# Mutating a nanobody against a LuxR-type helix-turn-helix protein

Our target is an HTH luxR-type domain-containing protein from Actinomycetes.

Here is its sequence, possibly a single domain: MDLVSDGLINDRDRWLIVMLARGYTTTKIAREMHLSRYTVAERISKLLVQFACSNRSQLVAYFYAHRLLHVGIWPPSVSDALG

And here is our starting nanobody, numbered sequentially along the chain: EVQLVESGGGLVQPGRSLTLSCAASGFISSLSVTGWYRQAPGKQRELVAAIHRGRPLSIDSVRGRFTISRDNAKNSIYLQMNSLRPEDTALYYCARLDYNEEAGENKMYWGQGTQVTVSS

The two are predicted to dock like this:
């Protein structure tokens, strides 16, 4: 598993977080991304470690708190601040 | 019950070295990610280095100075810190992130922390 070390979140990780915020299961995320459930779980673990989040709910909350997701927009979507 | 106990912190002069140790109780699976974080006063806790399935990673600011390693026989991980600088002063935490595939959930466990102070 590779950790994110450059300080920027790539587009696939942004989409992964959006799907978590929308309540998708690991299985549904894997289907949407055309990845195995194992690969999705590893990517989530990488993000949790990078941002010192203890679980998936904290990761979503972290992204909202730092305005990495659009506050006040439903369904959840990425913020323009991520580029 | 997972318990993580750090040791090896202390007060050292700039340019010196320290080795931090983290002893874990309980089983460490191949799906677990283990690592070291640090938190300086008034700062957010930040990742320093992590290891997963024998593959180490560290942040850019410590690259070349800090090395993480794991001893499976002793159920321990280590952080070798060389060429210490005052900005490395922080409370250093050992951490373990588990993934429960059956439940689809993650859980991180934290140690109590060991203080490293780099000062003249």
């Amino acid at each position: 598993m590779d950790l994110v070390s450059d300080g920027l979140i790539n587009d696939r990780d942004r989409w992964l977080i959006v799907m978590l915020a929308r309540g998708y299961t690991t299985t549904k995320i894997a289907r949407e991304m055309h990845l195995s459930r194992y690969t999705v779980a590893e990517r989530i673990s990488k993000l949790l470690v990078q941002f010192a989040c203890s679980n998936r709910s904290q990761l979503v909350a972290y992204f909202y708190a730092h305005r990495l997701l659009h506050v006040g927009i439903w369904p959840p979507s990425v913020s323009d601040a991520l580029g | 019950e997972v318990q993580l106990v750090e040791s090896g912190g202390g007060l050292v002069q700039p340019g010196r070295s320290l080795t931090l140790s983290c002893a874990a109780s309980g089983f460490i699976s191949s799906l677990s990610v283990t690592g070291w974080y640090r938190q300086a006063p008034g700062k957010q806790r930040e990742l320093v280095a992590a290891i997963h399935r024998g593959r180490p990673l560290s942040i850019d600011s410590v690259r070349g100075r800090f090395t993480i390693s794991r001893d499976n026989a002793k159920n321990s991980i280590y952080l070798q810190m060389n060429s210490l600088r005052p900005e490395d002063t922080a409370l250093y935490y050992c951490a373990r992130l588990d993934y429960n595939e059956e439940a689809g959930e993650n859980k991180m466990y934290w140690g109590q922390g060991t203080q490293v102070t780099v000062s003249s």

Every structure and every effect of a mutation that follows is a computed prediction, with nothing measured.

## Round 1

We begin with two mutations in the binder: arginine 53 to lysine in CDR2, and tyrosine 99 to asparagine in CDR3. Arg53 rests against and hydrogen-bonds to target Tyr38, and forms a salt bridge with target Glu42. Tyr99 lies against target Ala41.

The variant is predicted to bind worse than the starting design, our running best. Its placement is uncertain, so we cannot read new contacts. Lysine keeps the charge, so the cost may lie in losing arginine's broad tip or tyrosine's ring.

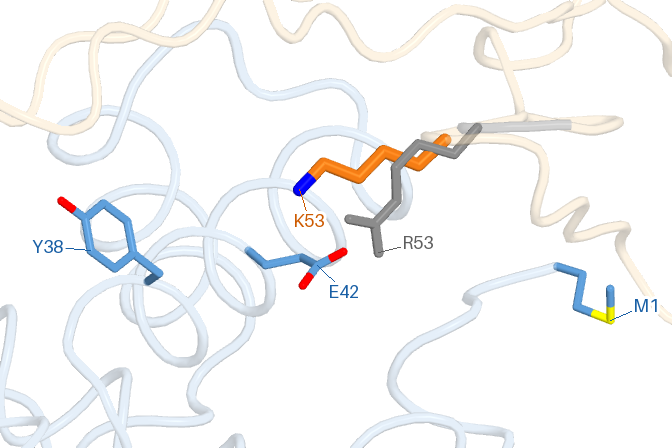
Arginine 53 to lysine near target Tyr38 and Glu42, with the old side chain gray, the new one orange and target residues blue. Each close-up shows one of several predicted models, with close polar atoms joined by dashes; the text goes by what most predictions agree on, which may be fewer bonds.

## Round 2

Next come leucine 31 to isoleucine in CDR1 and methionine 108 to aspartate in CDR3. Leu31 touches target Tyr38, while Met108 sits against target Ser54, their backbones hydrogen-bonded.

Predicted binding is far worse, with no reliable pose. Aspartate could still make a backbone bond, so I suspect its charge, or isoleucine's different branching.

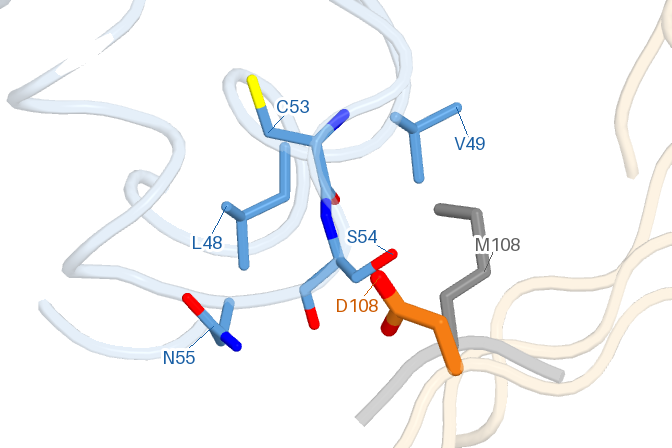
Methionine 108 to aspartate, overlaid on the earlier pose, near target Leu48, Val49 and Ser54.

## Round 3

Now consider leucine 97 to tyrosine and asparagine 106 to glutamate, both in CDR3. Leu97 nestles against the target helix at Ser45, Leu48 and Val49. Asn106 hydrogen-bonds to target Ser45 and Arg56, and also touches Leu48.

This pair is predicted to bind far worse, and finds no settled position. A large ring and a longer, charged side chain may crowd that helix.

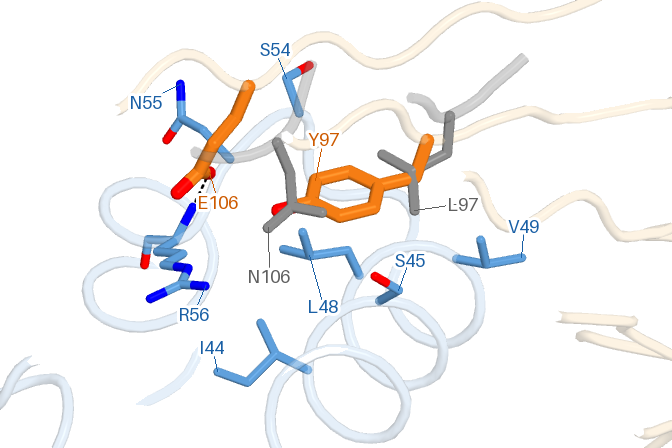
Leucine 97 to tyrosine and asparagine 106 to glutamate, near target Ser45, Leu48 and Arg56.

## Round 4

What about leucine 97 to histidine and asparagine 106 to tryptophan? The same contacts are in play, with target Ser45, Leu48, Val49 and Arg56.

Again the prediction is far worse binding, without a dependable pose. Histidine brings polarity to a largely hydrophobic patch, and tryptophan probably cannot reproduce a small amide's hydrogen bonds.

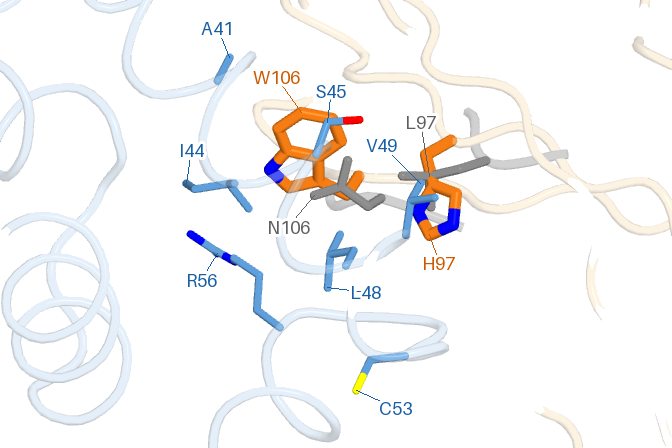
Leucine 97 to histidine and asparagine 106 to tryptophan, beside target Ser45, Val49 and Arg56.

## Round 5

Here we have histidine 52 to tyrosine in CDR2, with asparagine 106 to serine. His52 leans on target Glu42, and Asn106 links target Ser45 and Arg56.

The nanobody is predicted to bind far worse. With no trustworthy contacts to inspect, we can only guess that serine is too short or tyrosine too long.

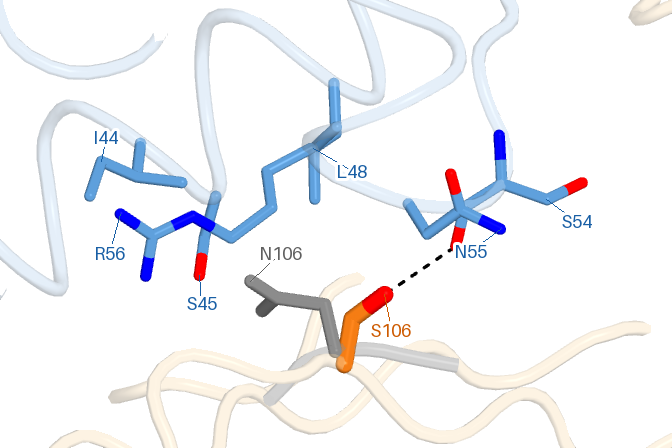
Asparagine 106 to serine, near target Ser45, Leu48 and Arg56.

## Round 6

Two small residues change next: alanine 50 to leucine in CDR2, and glycine 104 to alanine in CDR3. They only graze target Val49 and Arg56, respectively.

Modelled binding gets worse, and the pose is unclear. Those faint contacts explain little, though added bulk or lost loop flexibility could matter.

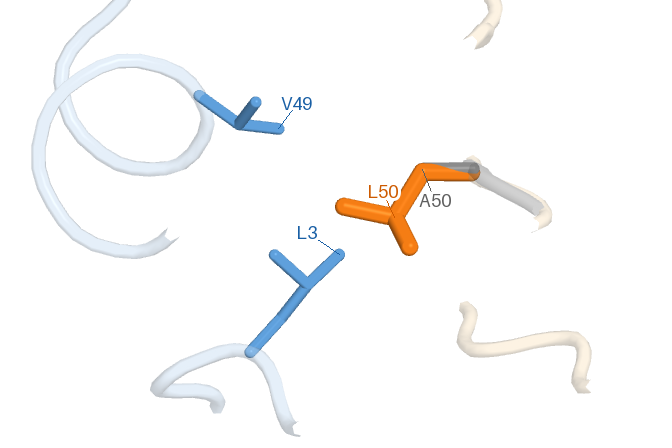
Alanine 50 to leucine, overlaid on the earlier pose, near target Leu3 and Val49.

## Round 7

This round pairs leucine 57 to tyrosine, in CDR2, with asparagine 106 to valine. Leu57 meets target Leu3, while Asn106 bonds to target Ser45 and Arg56.

We get far worse predicted binding and no clear placement. Valine's side chain cannot hydrogen-bond, which is a plausible cause, but the tyrosine may contribute.

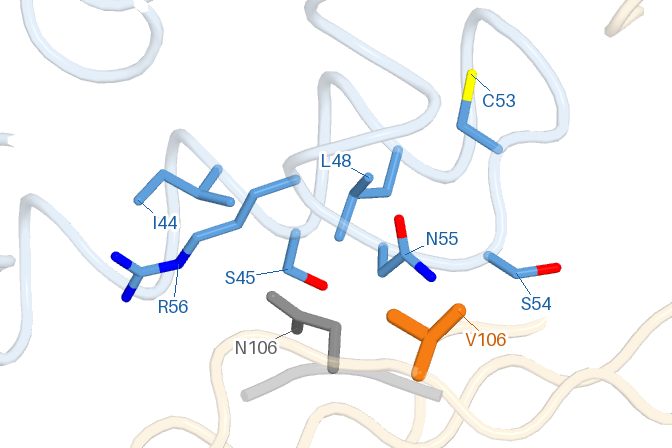
Asparagine 106 to valine, beside target Ser45, Leu48 and Arg56.

## Round 8

Take histidine 52 to arginine and tyrosine 99 to valine. The original rings rest on target Glu42 and Ala41, respectively.

You might expect a useful salt bridge to Glu42, yet the variant is predicted to bind far worse. No convincing pose emerges. Perhaps losing two rings outweighs any attraction between charges.

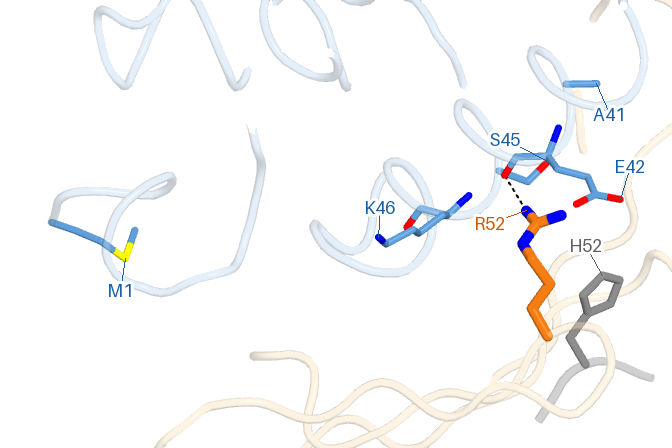
Histidine 52 to arginine, near target Glu42 and Lys46.

## Round 9

Now it is leucine 31 to arginine and leucine 97 to tyrosine. Leu31 contacts target Tyr38, and Leu97 covers target Ser45, Leu48 and Val49.

The result is far worse predicted binding, with the contacts unresolved. All three variants with a ring at binder position 97 fare badly, which suggests limited room, although each carries a second mutation.

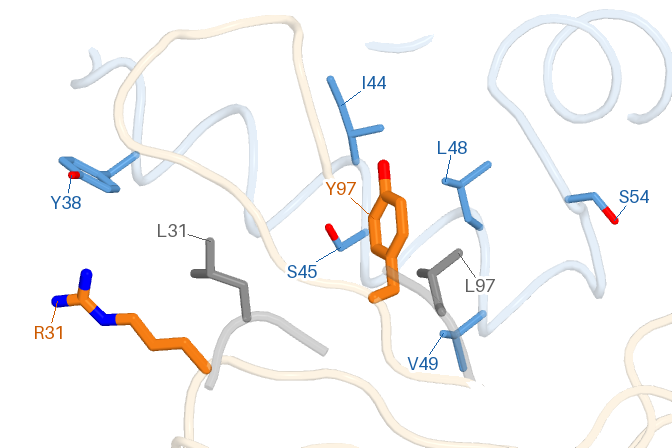
Leucine 31 to arginine and leucine 97 to tyrosine, near target Tyr38, Ser45 and Leu48.

## Round 10

We turn to arginine 53 to glycine and glycine 104 to asparagine. Arg53 engages target Tyr38 and Glu42, whereas Gly104 just brushes target Arg56.

This one is predicted to bind about as well, so the starting design remains the running best. Gly53 has no stable contact, but Asn104 hydrogen-bonds to target Thr26 and Arg56, and binder Tyr99 also bonds to Thr26. Target Lys46 gains contact with binder His52, but now has the like charge of binder Arg55 nearby. The gains and losses may simply cancel.

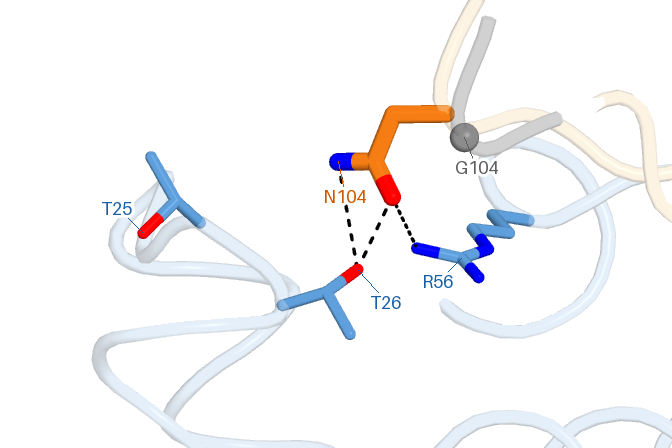
Glycine 104 to asparagine, near target Thr25, Thr26 and Arg56.

## Round 11

Both mutations here are in CDR3: glutamate 101 to valine and glycine 104 to aspartate. Glu101 forms a salt bridge with target Arg37, and Gly104 hardly reaches target Arg56.

The variant is predicted to bind far better and becomes the running best, so both mutations carry forward. Asp104 makes a salt bridge with target Arg56 and fits against target Thr26, hydrogen-bonding to its side chain and backbone. Target Arg37 now hydrogen-bonds to binder Tyr99 and the Val101 backbone. The aspartate probably anchors the loop, though we cannot separate its effect from the valine's.

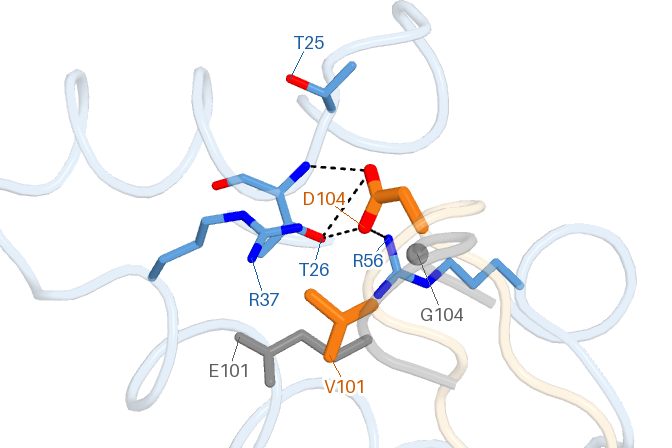
Glutamate 101 to valine and glycine 104 to aspartate, near target Thr26, Arg37 and Arg56.

## Round 12

Next are serine 58 to tryptophan, in CDR2, and aspartate 104 to tyrosine. Ser58 skims target Met1, while Asp104 holds target Thr26 and Arg56.

Against the new running best, predicted binding is far worse, and the pose becomes uncertain. Removing the charge that pairs with Arg56 is a likely reason, but either bulky ring might also interfere.

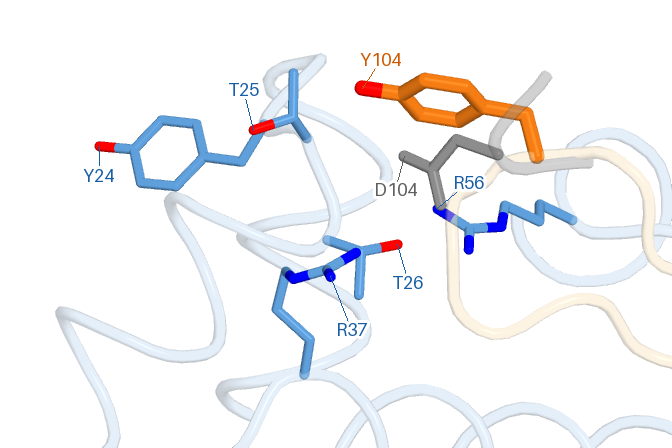
Aspartate 104 to tyrosine, beside target Thr26 and Arg56.

## Round 13

Consider alanine 50 to tryptophan with tyrosine 99 to aspartate. Ala50 scarcely meets target Val49. Tyr99 lies on target Ala41 and hydrogen-bonds to target Thr26 and Arg37.

This design is predicted to bind worse. Trp50 does press against Val49, but Asp99 trades the tyrosine's contacts for a hydrogen bond to target Ser45. Packing also disappears between binder Leu57 and target Leu3, and between binder Asp104 and target Thr26. Apparently the new contacts do not repay those losses.

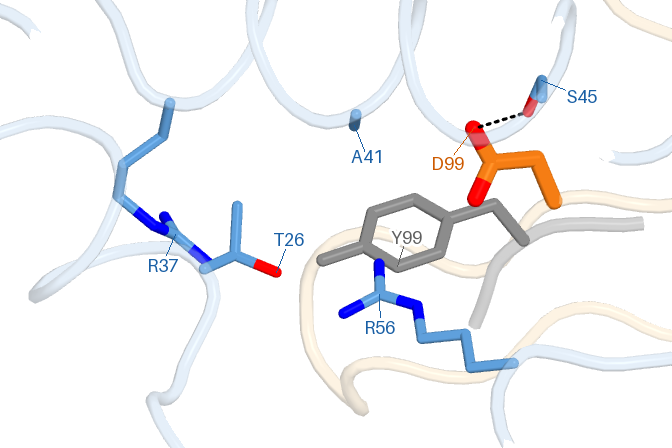
Tyrosine 99 to aspartate, near target Thr26, Arg37, Ala41 and Ser45.

## Round 14

Back in CDR2, we have arginine 53 to proline and isoleucine 59 to leucine. In the running best, Arg53 has no consistent partner, and Ile59 only grazes target Val4.

Predicted binding is essentially unchanged, and neither mutation is kept. Neither new residue holds a contact, and binder Leu57 comes away from target Leu3. These positions seem to contribute little here.

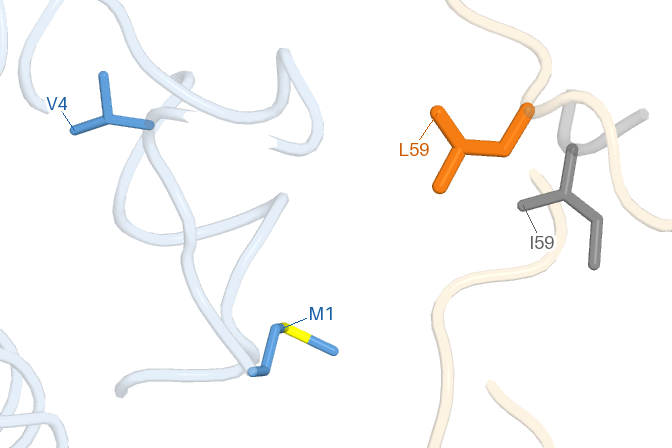
Isoleucine 59 to leucine, near target Met1 and Val4.

## Round 15

What happens with histidine 52 to phenylalanine and leucine 97 to alanine? His52 currently touches and hydrogen-bonds to target Glu42, and Leu97 sits on target Ser45 and Leu48.

The pair is predicted to bind better, and both mutations join the running best. Phe52 lies against target Glu42 and Lys46, while Ala97 keeps the leucine's partners. Binder Val33 reaches target Ser45 and Lys46, and binder Glu105 settles against target Arg56. In exchange, binder Leu47 leaves target Val49, and the hydrogen bonds from binder Tyr99 and Val101 to target Arg37 go.

Perhaps alanine lets the helix sit closer while phenylalanine covers the carbon stems of the charged side chains. Neither is tested alone.

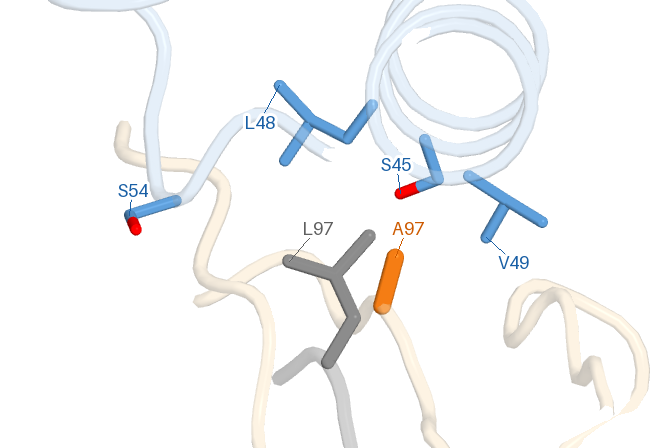
Leucine 97 to alanine, near target Ser45, Leu48 and Val49.

## Round 16

Now take leucine 31 to valine and asparagine 106 to serine. Leu31 touches target Tyr38. Asn106 fits against target Ile44 and Leu48, hydrogen-bonding to target Ser45, Arg56 and the Ala41 backbone.

Binding is predicted to be far worse. Val31 touches target Tyr38 and Ala41, and binder Tyr99 and Val101 gain packing, but Ser106 bonds only to the backbone of Arg56. Binder Glu105 loses its salt bridge to that arginine, and binder Met108 leaves target Leu48. Serine seems too short to sustain the asparagine's network.

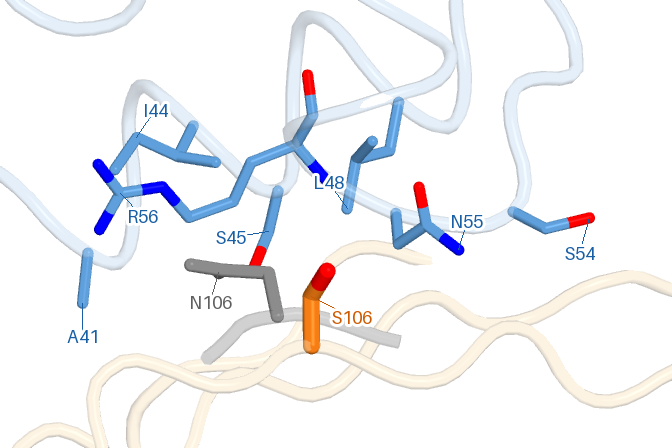
Asparagine 106 to serine, near target Ala41, Ile44, Ser45 and Arg56.

## Round 17

This time leucine 31 to valine comes with tyrosine 99 to threonine. Leu31 rests on target Tyr38, and Tyr99 spans target Thr26 and Ala41.

Here too, predicted binding is far worse. Val31 shifts to target Glu42, while Thr99 keeps Ala41 and bonds to target Ser45 but misses Thr26. Binder Val101 and Asp104 gain packing, yet binder Glu105 again parts from target Arg56. The shorter side chains may change how CDR3 seats itself.

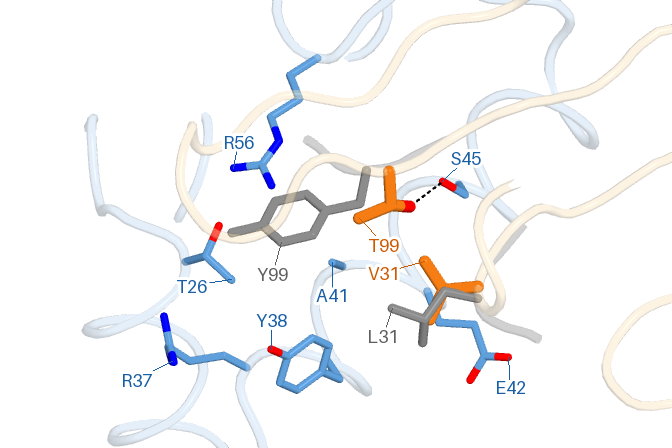
Leucine 31 to valine and tyrosine 99 to threonine, near target Thr26, Tyr38, Ala41 and Glu42.

## Round 18

Here tyrosine 99 to threonine joins asparagine 106 to serine. Tyr99 contacts target Thr26 and Ala41, and Asn106 ties the target helix to target Arg56.

The combination is predicted to bind far worse. Thr99 hydrogen-bonds to target Ser45 and the Ala41 backbone, but Ser106 holds only Arg56, which binder Glu105 once more releases. The new bonds apparently cannot replace the original fit. Notice that no mutation is common to all of rounds 16 to 18, so no single one explains all three results.

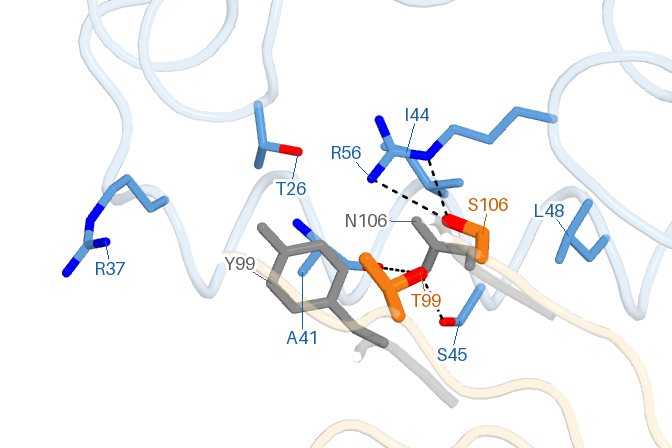
Tyrosine 99 to threonine and asparagine 106 to serine, near target Ala41, Ser45 and Arg56.

## What this target wants

The best design overall comes from round 15: EVQLVESGGGLVQPGRSLTLSCAASGFISSLSVTGWYRQAPGKQRELVAAIFRGRPLSIDSVRGRFTISRDNAKNSIYLQMNSLRPEDTALYYCARADYNVEADENKMYWGQGTQVTVSS

It carries histidine 52 to phenylalanine, leucine 97 to alanine, glutamate 101 to valine and glycine 104 to aspartate. It is predicted to bind far better than the start, with moderate confidence in the modelled interface.

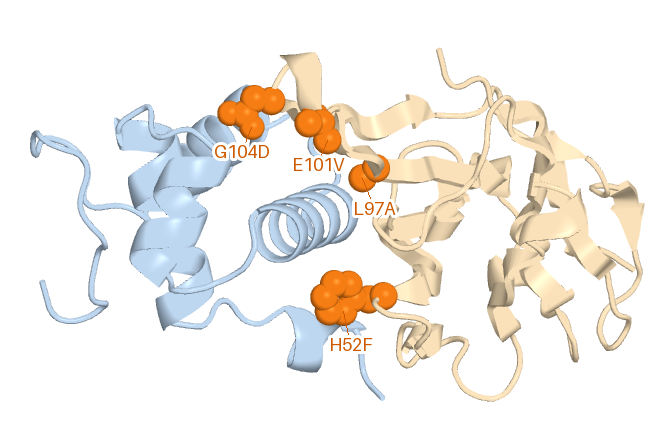
The final complex, with the target pale blue, the binder pale orange and side chains that differ from the start as orange spheres.

So what do the predictions favor? Mutations always come in pairs here, so each preference is an inference. Around target Arg56, they favor negative charge and hydrogen bonding, from binder Asp104, Glu105 and Asn106. Along the target helix, they favor close packing: binder Leu31, Val33 and Met108, aromatic rings at 52 and 99, and a small residue at 97. Binder Tyr37 and Met108 add hydrogen bonds to the target backbone, while binder positions 53 and 59 look tolerant.

The predictions discourage rings at binder position 97, tyrosine or arginine at 52, tyrosine at 104, aspartate at 108 and bulk at 50. Above all, they favor keeping binder Leu31, Tyr99 and Asn106, since every variant that replaces one of them is predicted to bind worse.